# Fitting an antibody to the charged and greasy surface of gacD

The site on gacD, a Rho GTPase-activating protein from Dictyostelium discoideum, posed a problem of mixed chemistry. Its helices and loops placed hydrophobic side chains beside charged ones, so an antibody had to cover nonpolar surface while compensating polar groups for the water they lost.

Target sequence: APFSSATLSFINIFKIITALKKTNAIETEGLFRVNGNAESVRSLWLMLNNVQEAIPVDGNSSAHDLAGLLKLYLRESKFPLVPLELFTSPAVPATIDEARVFVEEKLPTENVRVLSYLIEYLEQVSLKSSINKMNPIGLGVCFAPNILRSVNTNPSNPQFQVHMTNIQSHCNFITLLIENRLKIF

Starting antibody Fv: VH: EVQLVESGGGVVQPGRSLRLSCSASGFTFSDYAMSWVRQAPGKGLEWVAYISGSGYSTYYPDSVKGRFTISRDNSKNTLFLQMDSLRPEDTGVYFCARDTPYWQGLSYFDYWGQGTPVTVSS VL: DIQMTQSPSSLSASVGDRVTITCRASQDISDHLTWYQQTPGKAPKLLIYQASSLQSGVPSRFSGSGSGTDYTFTISSLQPEDIATYYCQQYWSYPWTFGQGTKLQIT

Here is the predicted structure of the unmutated complex.
């Protein structure tokens, strides 16, 4: 069954990223690209909603599962971190200036806070790409469909389709944010 | 273990319709995106439809867009492909393929069914 | 659409040989490439995903490498059961596309 919708919160993003840092996941080859175990990721998701403190970490096998948890959390948030509906005019930002305007003028302040924190961690991951093999483009691909989603997610409405023809521009946008974080945020 | 079993293939005339089914077992079906991939006789592979774990997102190549509809029933662990306005070039073996968990953000097929043959000819 | 071109289209080799198959994408696909094996009369089987990651249960004689537009699939020591057609597939951009296949035969 699908996971319950959750409200996106800075605190939960903080818990997950803190756990990733504690496991030294940044040095794991294929971080965010290699699948975690789906059952383990689901278990971590349930734990996330019930713990008030840091997610417990124990041993080497948890890096890919925590990475999966971060993506699942973004995917299952009730409201997307970046609503696709904000890309009507202008279209998906393709330049640093367009991205900065989008962040400053279109995206709600709390979403900007969460996005900025997330992109900062992804930048750190990409700076270790000689070890983990994850450059900004690779991270953009893994995260774009989880960050960029439509607000209207009603399961009974079959008219909801994510057109795959926009995936390149969505990946490029996340890549742009990672590569140019300090100029955009 | 993971199993995918296709059914519903057959011989039909051009312009007619066919509905394929794929029964899934051995995994949490709703966690995974699913696809249909076809193979014309003696030819290579062609992806023809994708559906997300929840069923909200679907994609098709131009060769079948508007004629084929992918759907799923997560309560029955079943994937479907409704094929309308069939053409001779739709002839081939149709495979049900398990994609990645829907949160992965990547798309590749780790388990495939045995395939069900579809022949479109007069 | 991203075109995937495999070379060679067919190949004969002896047991024990090192076999190399290449796959070229019409644009940079950032390691979003999968290799499948299809034995005659059977469904394809995933061997390698993300250009170089070996799927669980796949023998270590299979490997993948490359980046950008140029990717390579290698069998380090050919075995009789490796007779198959091999396909690369990109999953970078819609529509997902396969190479035309490389038929591997043993002499």
């Amino acid at each position: 069954a699908p996971f319950s919708s959750a409200t996106l919160s800075f605190i939960n993003i903080f818990k997950i990223i803190t756990a990733l840092k504690k496991t030294n996941a940044i040095e794991t080859e294929g971080l965010f690209r290699v699948n975690g175990n789906a059952e383990s990721v689901r278990s971590l998701w349930l734990m996330l909603n019930n713990v008030q403190e840091a997610i417990p970490v124990d041993g080497n096998s948890s890096a890919h599962d925590l990475a999966g948890l971060l993506k699942l959390y973004l995917r299952e948030s009730k409201f997307p971190l970046v609503p696709l509906e904000l890309f009507t005019s202008p279209a998906v930002p393709a330049t640093i200036d367009e991205a900065r305007v989008f962040v400053e003028e279109k995206l709600p302040t709390e979403n900007v806070r969460v996005l900025s924190y997330l992109i900062e961690y992804l930048e750190q991951v990409s700076l270790k790409s000689s070890i983990n093999k994850m450059n900004p483009i690779g991270l953009g691909v893994c995260f774009a469909p989880n960050i960029l989603r439509s607000v209207n997610t009603n399961p009974s409405n079959p008219q909801f389709q994510v057109h795959m023809t926009n995936i390149q521009s969505h990946c490029n946008f996340i890549t742009l944010l990672i590569e140019n974080r300090l100029k955009i945020f | 273990e993971v199993q995918l079993v296709e059914s519903g293939g057959g011989v039909v005339q051009p312009g007619r319709s066919l509905r394929l089914s794929c029964s899934a077992s051995g995994f949490t079906f709703s966690d995974y995106a699913m696809s249909w991939v076809r193979q014309a006789p003696g030819k290579g592979l062609e992806w023809v439809a994708y559906i997300s774990g929840s069923g909200y997102s679907t994609y098709y190549p131009d060769s079948v867009k508007g004629r084929f509809t992918i759907s799923r029933d997560n309560s029955k662990n079943t994937l479907f492909l409704q094929m309308d306005s069939l053409r001779p070039e739709d002839t081939g073996v149709y495979f049900c393929a398990r994609d990645t968990p829907y949160w992965q953000g990547l798309s590749y097929f780790d388990y495939w069914g045995q395939g069900t043959p579809v022949t479109v000819s007069s | 659409d991203i075109q995937m071109t495999q070379s060679p289209s067919s190949l004969s080799a002896s047991v024990g040989d090192r076999v190399t198959i290449t796959c070229r994408a019409s644009q940079d696909i950032s390691d979003h490439l999968t290799w499948y094996q299809q034995t005659p009369g059977k469904a394809p089987k995933l061997l390698i995903y993300q250009a170089s990651s070996l799927q669980s249960g796949v023998p270590s004689r299979f490997s993948g490498s490359g980046s950008g537009t140029d990717y390579t699939f290698t069998i380090s020591s050919l075995q009789p059961e490796d007779i198959a057609t091999y396909y690369c597939q990109q999953y970078w951009s819609y529509p997902w596309t396969f190479g035309q296949g490389t038929k591997l035969q043993i002499t």

All structures and binding outcomes here were computed, and none was measured. Antibody residues carry HC or LC for the heavy or light chain, and residues without a chain label belong to gacD. Numbering is sequential along each chain.

## 1. HC Q104E and LC H32Y

The first round paired two substitutions. HC Q104, in CDR-H3, had hydrogen-bonded to N35, K71 and the backbone of R33, while LC H32, in CDR-L1, had rested against V141. Computed binding went up, and the pair became the current lead.

HC E104 formed a salt bridge with K71 and stayed against N35. LC Y32 met R33 and C142 and hydrogen-bonded to the backbone of G138. Either the charge pair or the larger ring could have helped, but this round could not separate them.

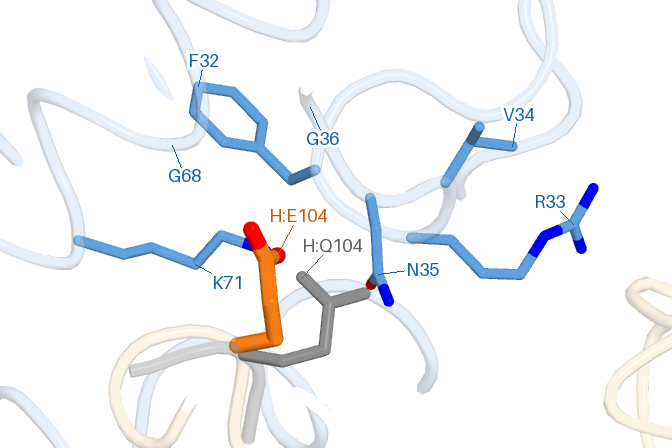
HC Q104E is shown near R33, N35 and K71, with the old side chain gray, the new one orange and target residues blue. Throughout, dashed lines are the polar contacts of just the one model drawn; the text counts only contacts that most of the models share.

## 2. HC Y56L

Leucine replaced a CDR-H2 tyrosine that lay against T153 and P155. Predicted affinity hardly moved, so the current lead stood.

HC L56 kept only the T153 contact, while HC T58 took up P155. The aromatic ring seemed dispensable here.

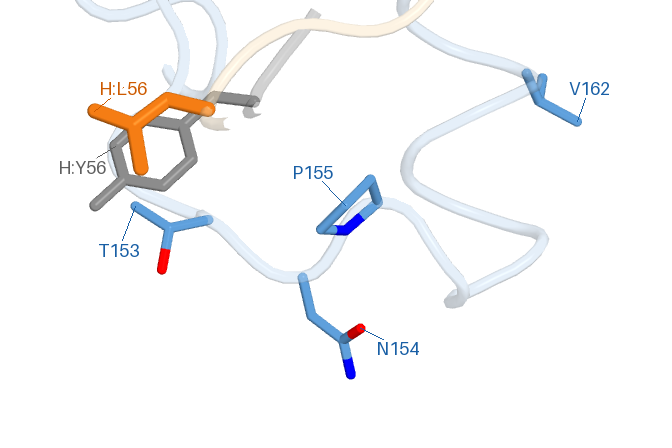
HC Y56L is shown beside target residues T153, N154 and P155.

## 3. HC W103F

This CDR-H3 tryptophan nestled among F3, A38, V41, G68, K71 and L72, its backbone hydrogen-bonded to N146. With phenylalanine, the modelled interface deteriorated sharply, and the substitution was dropped.

The antibody could no longer be placed reliably, so no new contacts could be read. The smaller ring probably failed to fill the space between the helices.

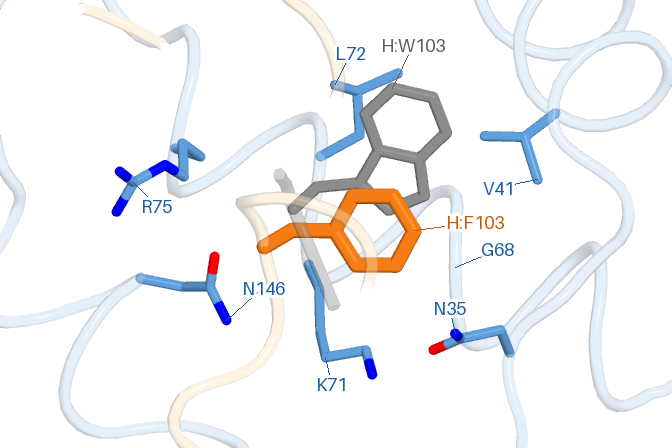
HC W103F is shown among target residues V41, G68, K71 and L72.

## 4. HC G105Q

Glutamine replaced a CDR-H3 glycine that only grazed V141 and P145. The substitution was expected to reduce affinity greatly, and glycine stayed.

No dependable bound arrangement emerged. There may have been no room for a side chain, or the loop may have needed a backbone shape that glycine adopts most easily.

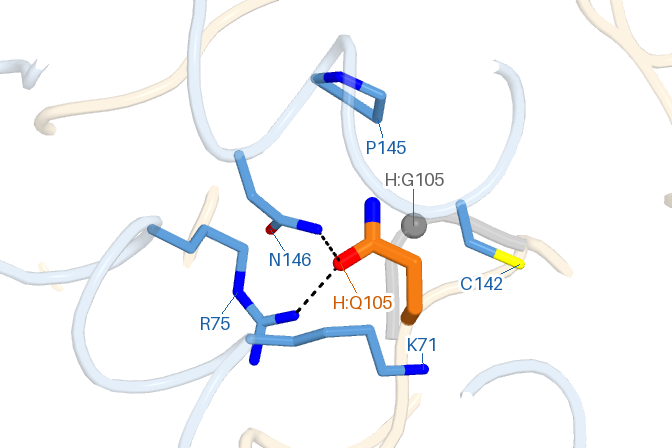
HC G105Q is shown with target residues C142, P145 and N146.

## 5. LC S53R

Arginine replaced a CDR-L2 serine that had no lasting contact with the target. The modelled interface improved, and LC R53 joined the current lead.

The arginine reached V34, and HC Y32 gained contact with A38. Length probably mattered, since arginine's hydrocarbon stem can cover nonpolar surface beyond a serine's reach. The arginine formed no salt bridge.

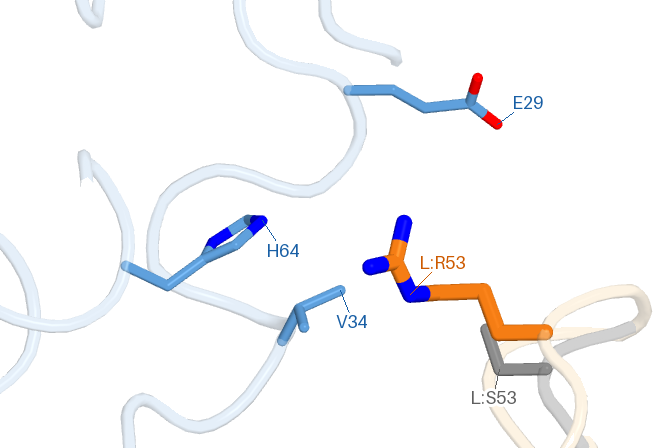
LC S53R is shown near target residues E29, V34 and H64.

## 6. HC Y56N

In the current lead, HC Y56 touched S150 and T153 and hydrogen-bonded to the S150 backbone. Asparagine left computed binding about level and was not adopted.

HC N56 retained only T153, while neighbouring HC S57 gained a hydrogen bond to R75. As with leucine, small adjustments nearby may have offset the missing ring.

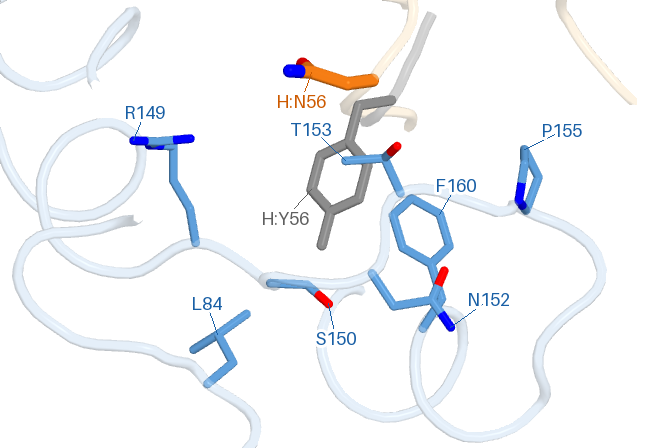
HC Y56N is shown beside target residues S150, T153 and P155.

## 7. LC Y32Q

Glutamine replaced the CDR-L1 tyrosine that leaned on R33 and hydrogen-bonded to the G138 backbone. Expected affinity was little changed, and the current lead kept tyrosine.

LC Q32 merely brushed R33, while LC W92 gained contact with Q168. The contacts did not clearly explain why losing the tyrosine cost so little.

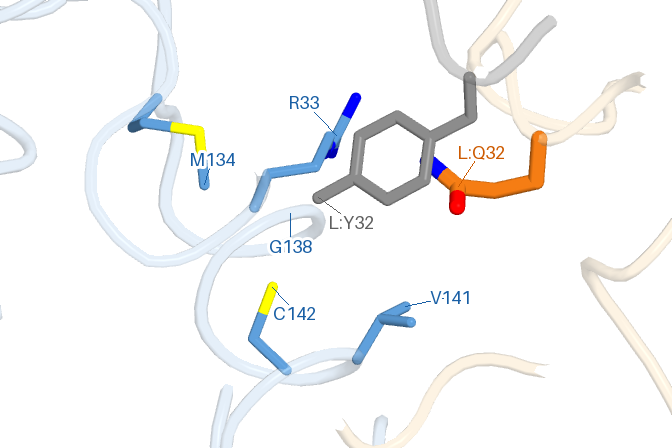
LC Y32Q is shown with target residues R33, G138 and C142.

## 8. HC Y56E

Glutamate replaced the CDR-H2 tyrosine lying against S150 and T153. This substitution was expected to enhance affinity and was carried forward.

HC E56 traded those contacts for a salt bridge with R75. Because uncharged leucine and asparagine had made little difference, the negative charge was the likely source of the gain.

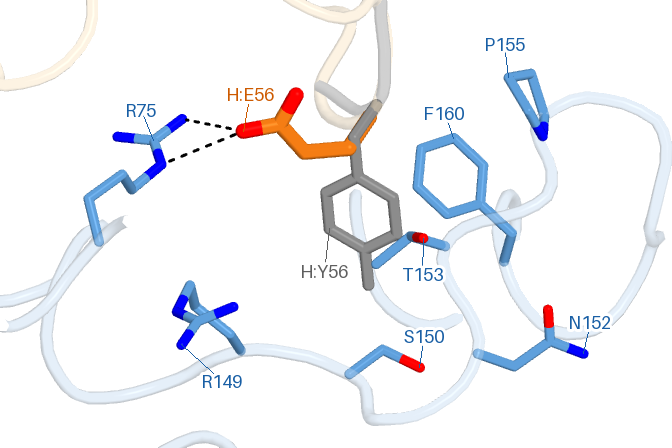
HC Y56E is shown near target residues R75, S150 and T153.

## 9. LC Q50N

LC Q50, in CDR-L2, sat against R33. Shortening it to asparagine left the modelled interface about as good as before, and glutamine remained.

LC N50 still touched R33, suggesting that the length of a neutral amide mattered little here.

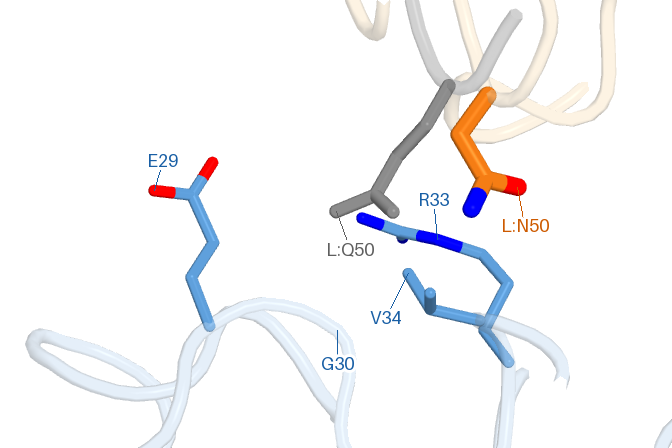
LC Q50N is shown beside target residues E29, R33 and V34.

## 10. HC Y59F

This substitution removed the hydroxyl from a CDR-H2 tyrosine in contact with I167. Computed binding held steady, and the current lead was unchanged.

HC F59 lay against M164 and I167. These nonpolar neighbours apparently had little use for the hydroxyl.

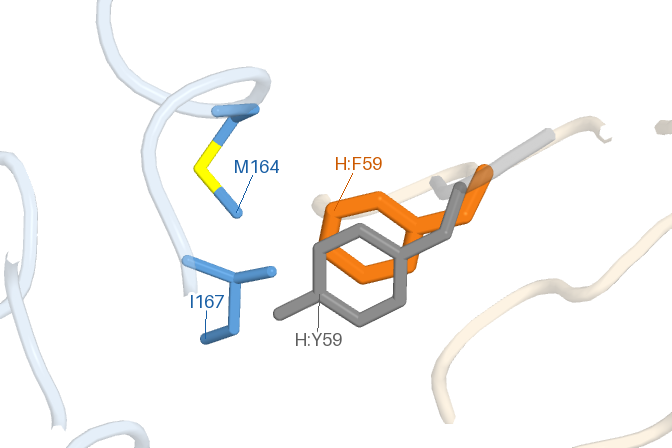
HC Y59F is shown with target residues M164 and I167.

## 11. LC Q50D

Aspartate replaced the CDR-L2 glutamine resting on R33. Computed binding rose, making this variant the current lead.

LC D50 kept that contact and added a salt bridge with R33. Asparagine, nearly the same shape but neutral, had brought no gain, which pointed to charge as the cause.

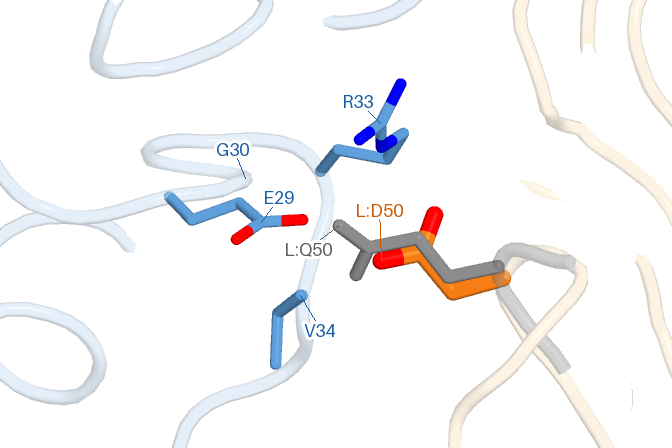
LC Q50D is shown near target residues E29, R33 and V34.

## 12. LC S30Y

LC S30, in CDR-L1, hydrogen-bonded to R33 through its own backbone. With tyrosine there, computed binding went down, so serine was retained.

LC Y30 preserved the bond and reached I137. Other contacts appeared too, but HC E56 lost T153, HC Y59 lost M164, and HC Y108 lost its hydrogen bond to N35. The bulky ring may have shifted the antibody at the heavy chain's expense.

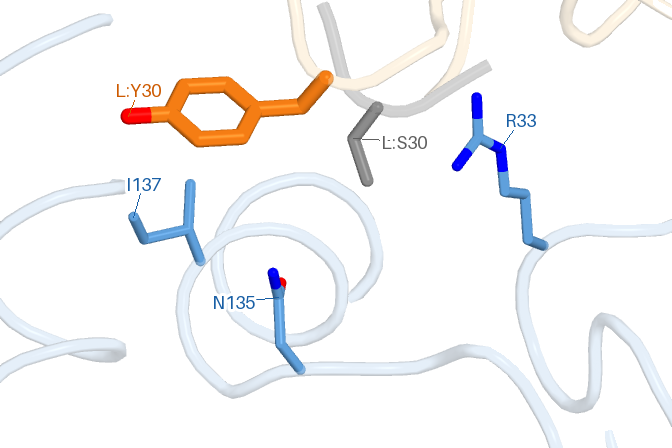
LC S30Y is shown beside target residues R33, N135 and I137.

## 13. HC E104Q

This round restored the starting glutamine in place of the CDR-H3 glutamate, which touched N35 and paired with K71. Predicted affinity stayed about the same, and the current lead kept glutamate.

HC Q104 hydrogen-bonded to N35, K71 and the R33 backbone, plausibly compensating for the salt bridge. This hinted that LC H32Y had driven the gain in round 1, but the background had since changed and that tyrosine had also been replaceable, so the credit remained uncertain.

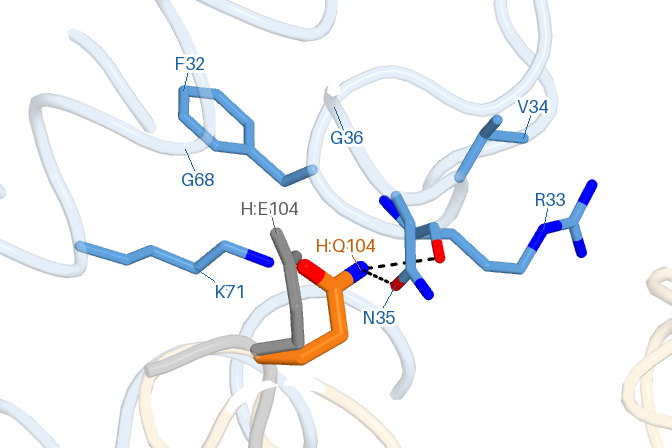
HC E104Q is shown among target residues R33, N35 and K71.

## 14. HC Y59W

Tryptophan replaced the CDR-H2 tyrosine, which now touched both M164 and I167. The modelled interface neither improved nor deteriorated appreciably, and tyrosine stayed.

HC W59 lay against M164 and hydrogen-bonded to its backbone but gave up I167. The position seemed to accept these aromatic rings about equally.

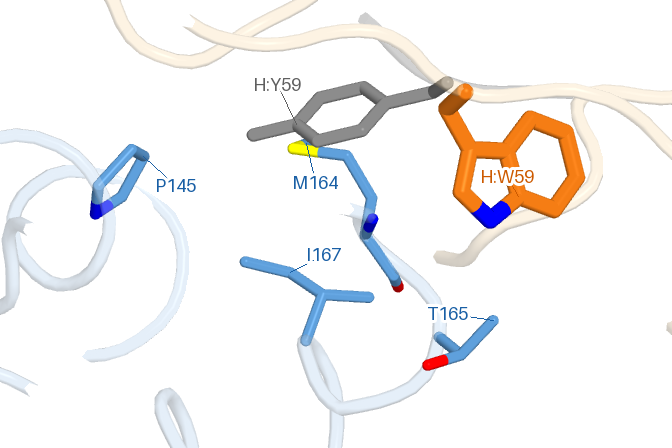
HC Y59W is shown with target residues M164, T165 and I167.

## The best design and what gacD wanted

The best design came from round 11 and carried HC Y56E, HC Q104E, LC H32Y, LC Q50D and LC S53R. Its computed binding was far better than that of the start, and its interface was predicted with confidence.

Final sequence: VH: EVQLVESGGGVVQPGRSLRLSCSASGFTFSDYAMSWVRQAPGKGLEWVAYISGSGESTYYPDSVKGRFTISRDNSKNTLFLQMDSLRPEDTGVYFCARDTPYWEGLSYFDYWGQGTPVTVSS VL: DIQMTQSPSSLSASVGDRVTITCRASQDISDYLTWYQQTPGKAPKLLIYDASRLQSGVPSRFSGSGSGTDYTFTISSLQPEDIATYYCQQYWSYPWTFGQGTKLQIT

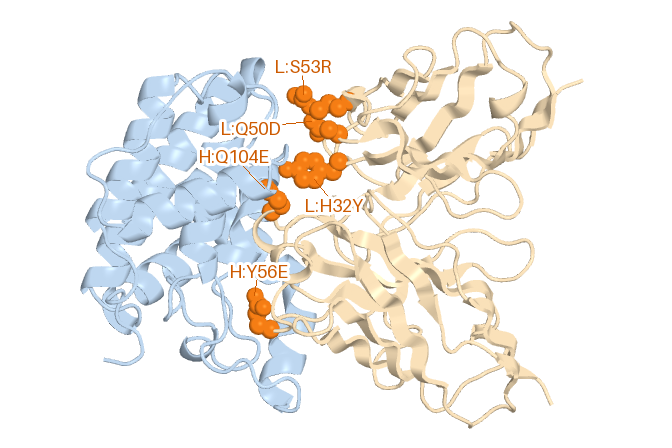
The final complex is shown with gacD pale blue, the antibody pale orange and the side chains that differ from the start as orange spheres.

The predictions favored an interface centred on CDR-H3, with tryptophan at HC 103 set among A38, V41, G68, K71 and L72, and glycine at HC 105. Alongside them, HC Y102 engaged R42, L72, R75 and E76, although it was never varied.

Around that core, they favored acidic side chains facing target arginines, at HC 56 for R75 and LC 50 for R33, and a long side chain, arginine, at LC 53 to reach V34. They tolerated glutamate or glutamine at HC 104, tyrosine or glutamine at LC 32, and tyrosine, phenylalanine or tryptophan at HC 59. They argued against shrinking the ring at HC 103 or adding bulk at HC 105 or LC 30.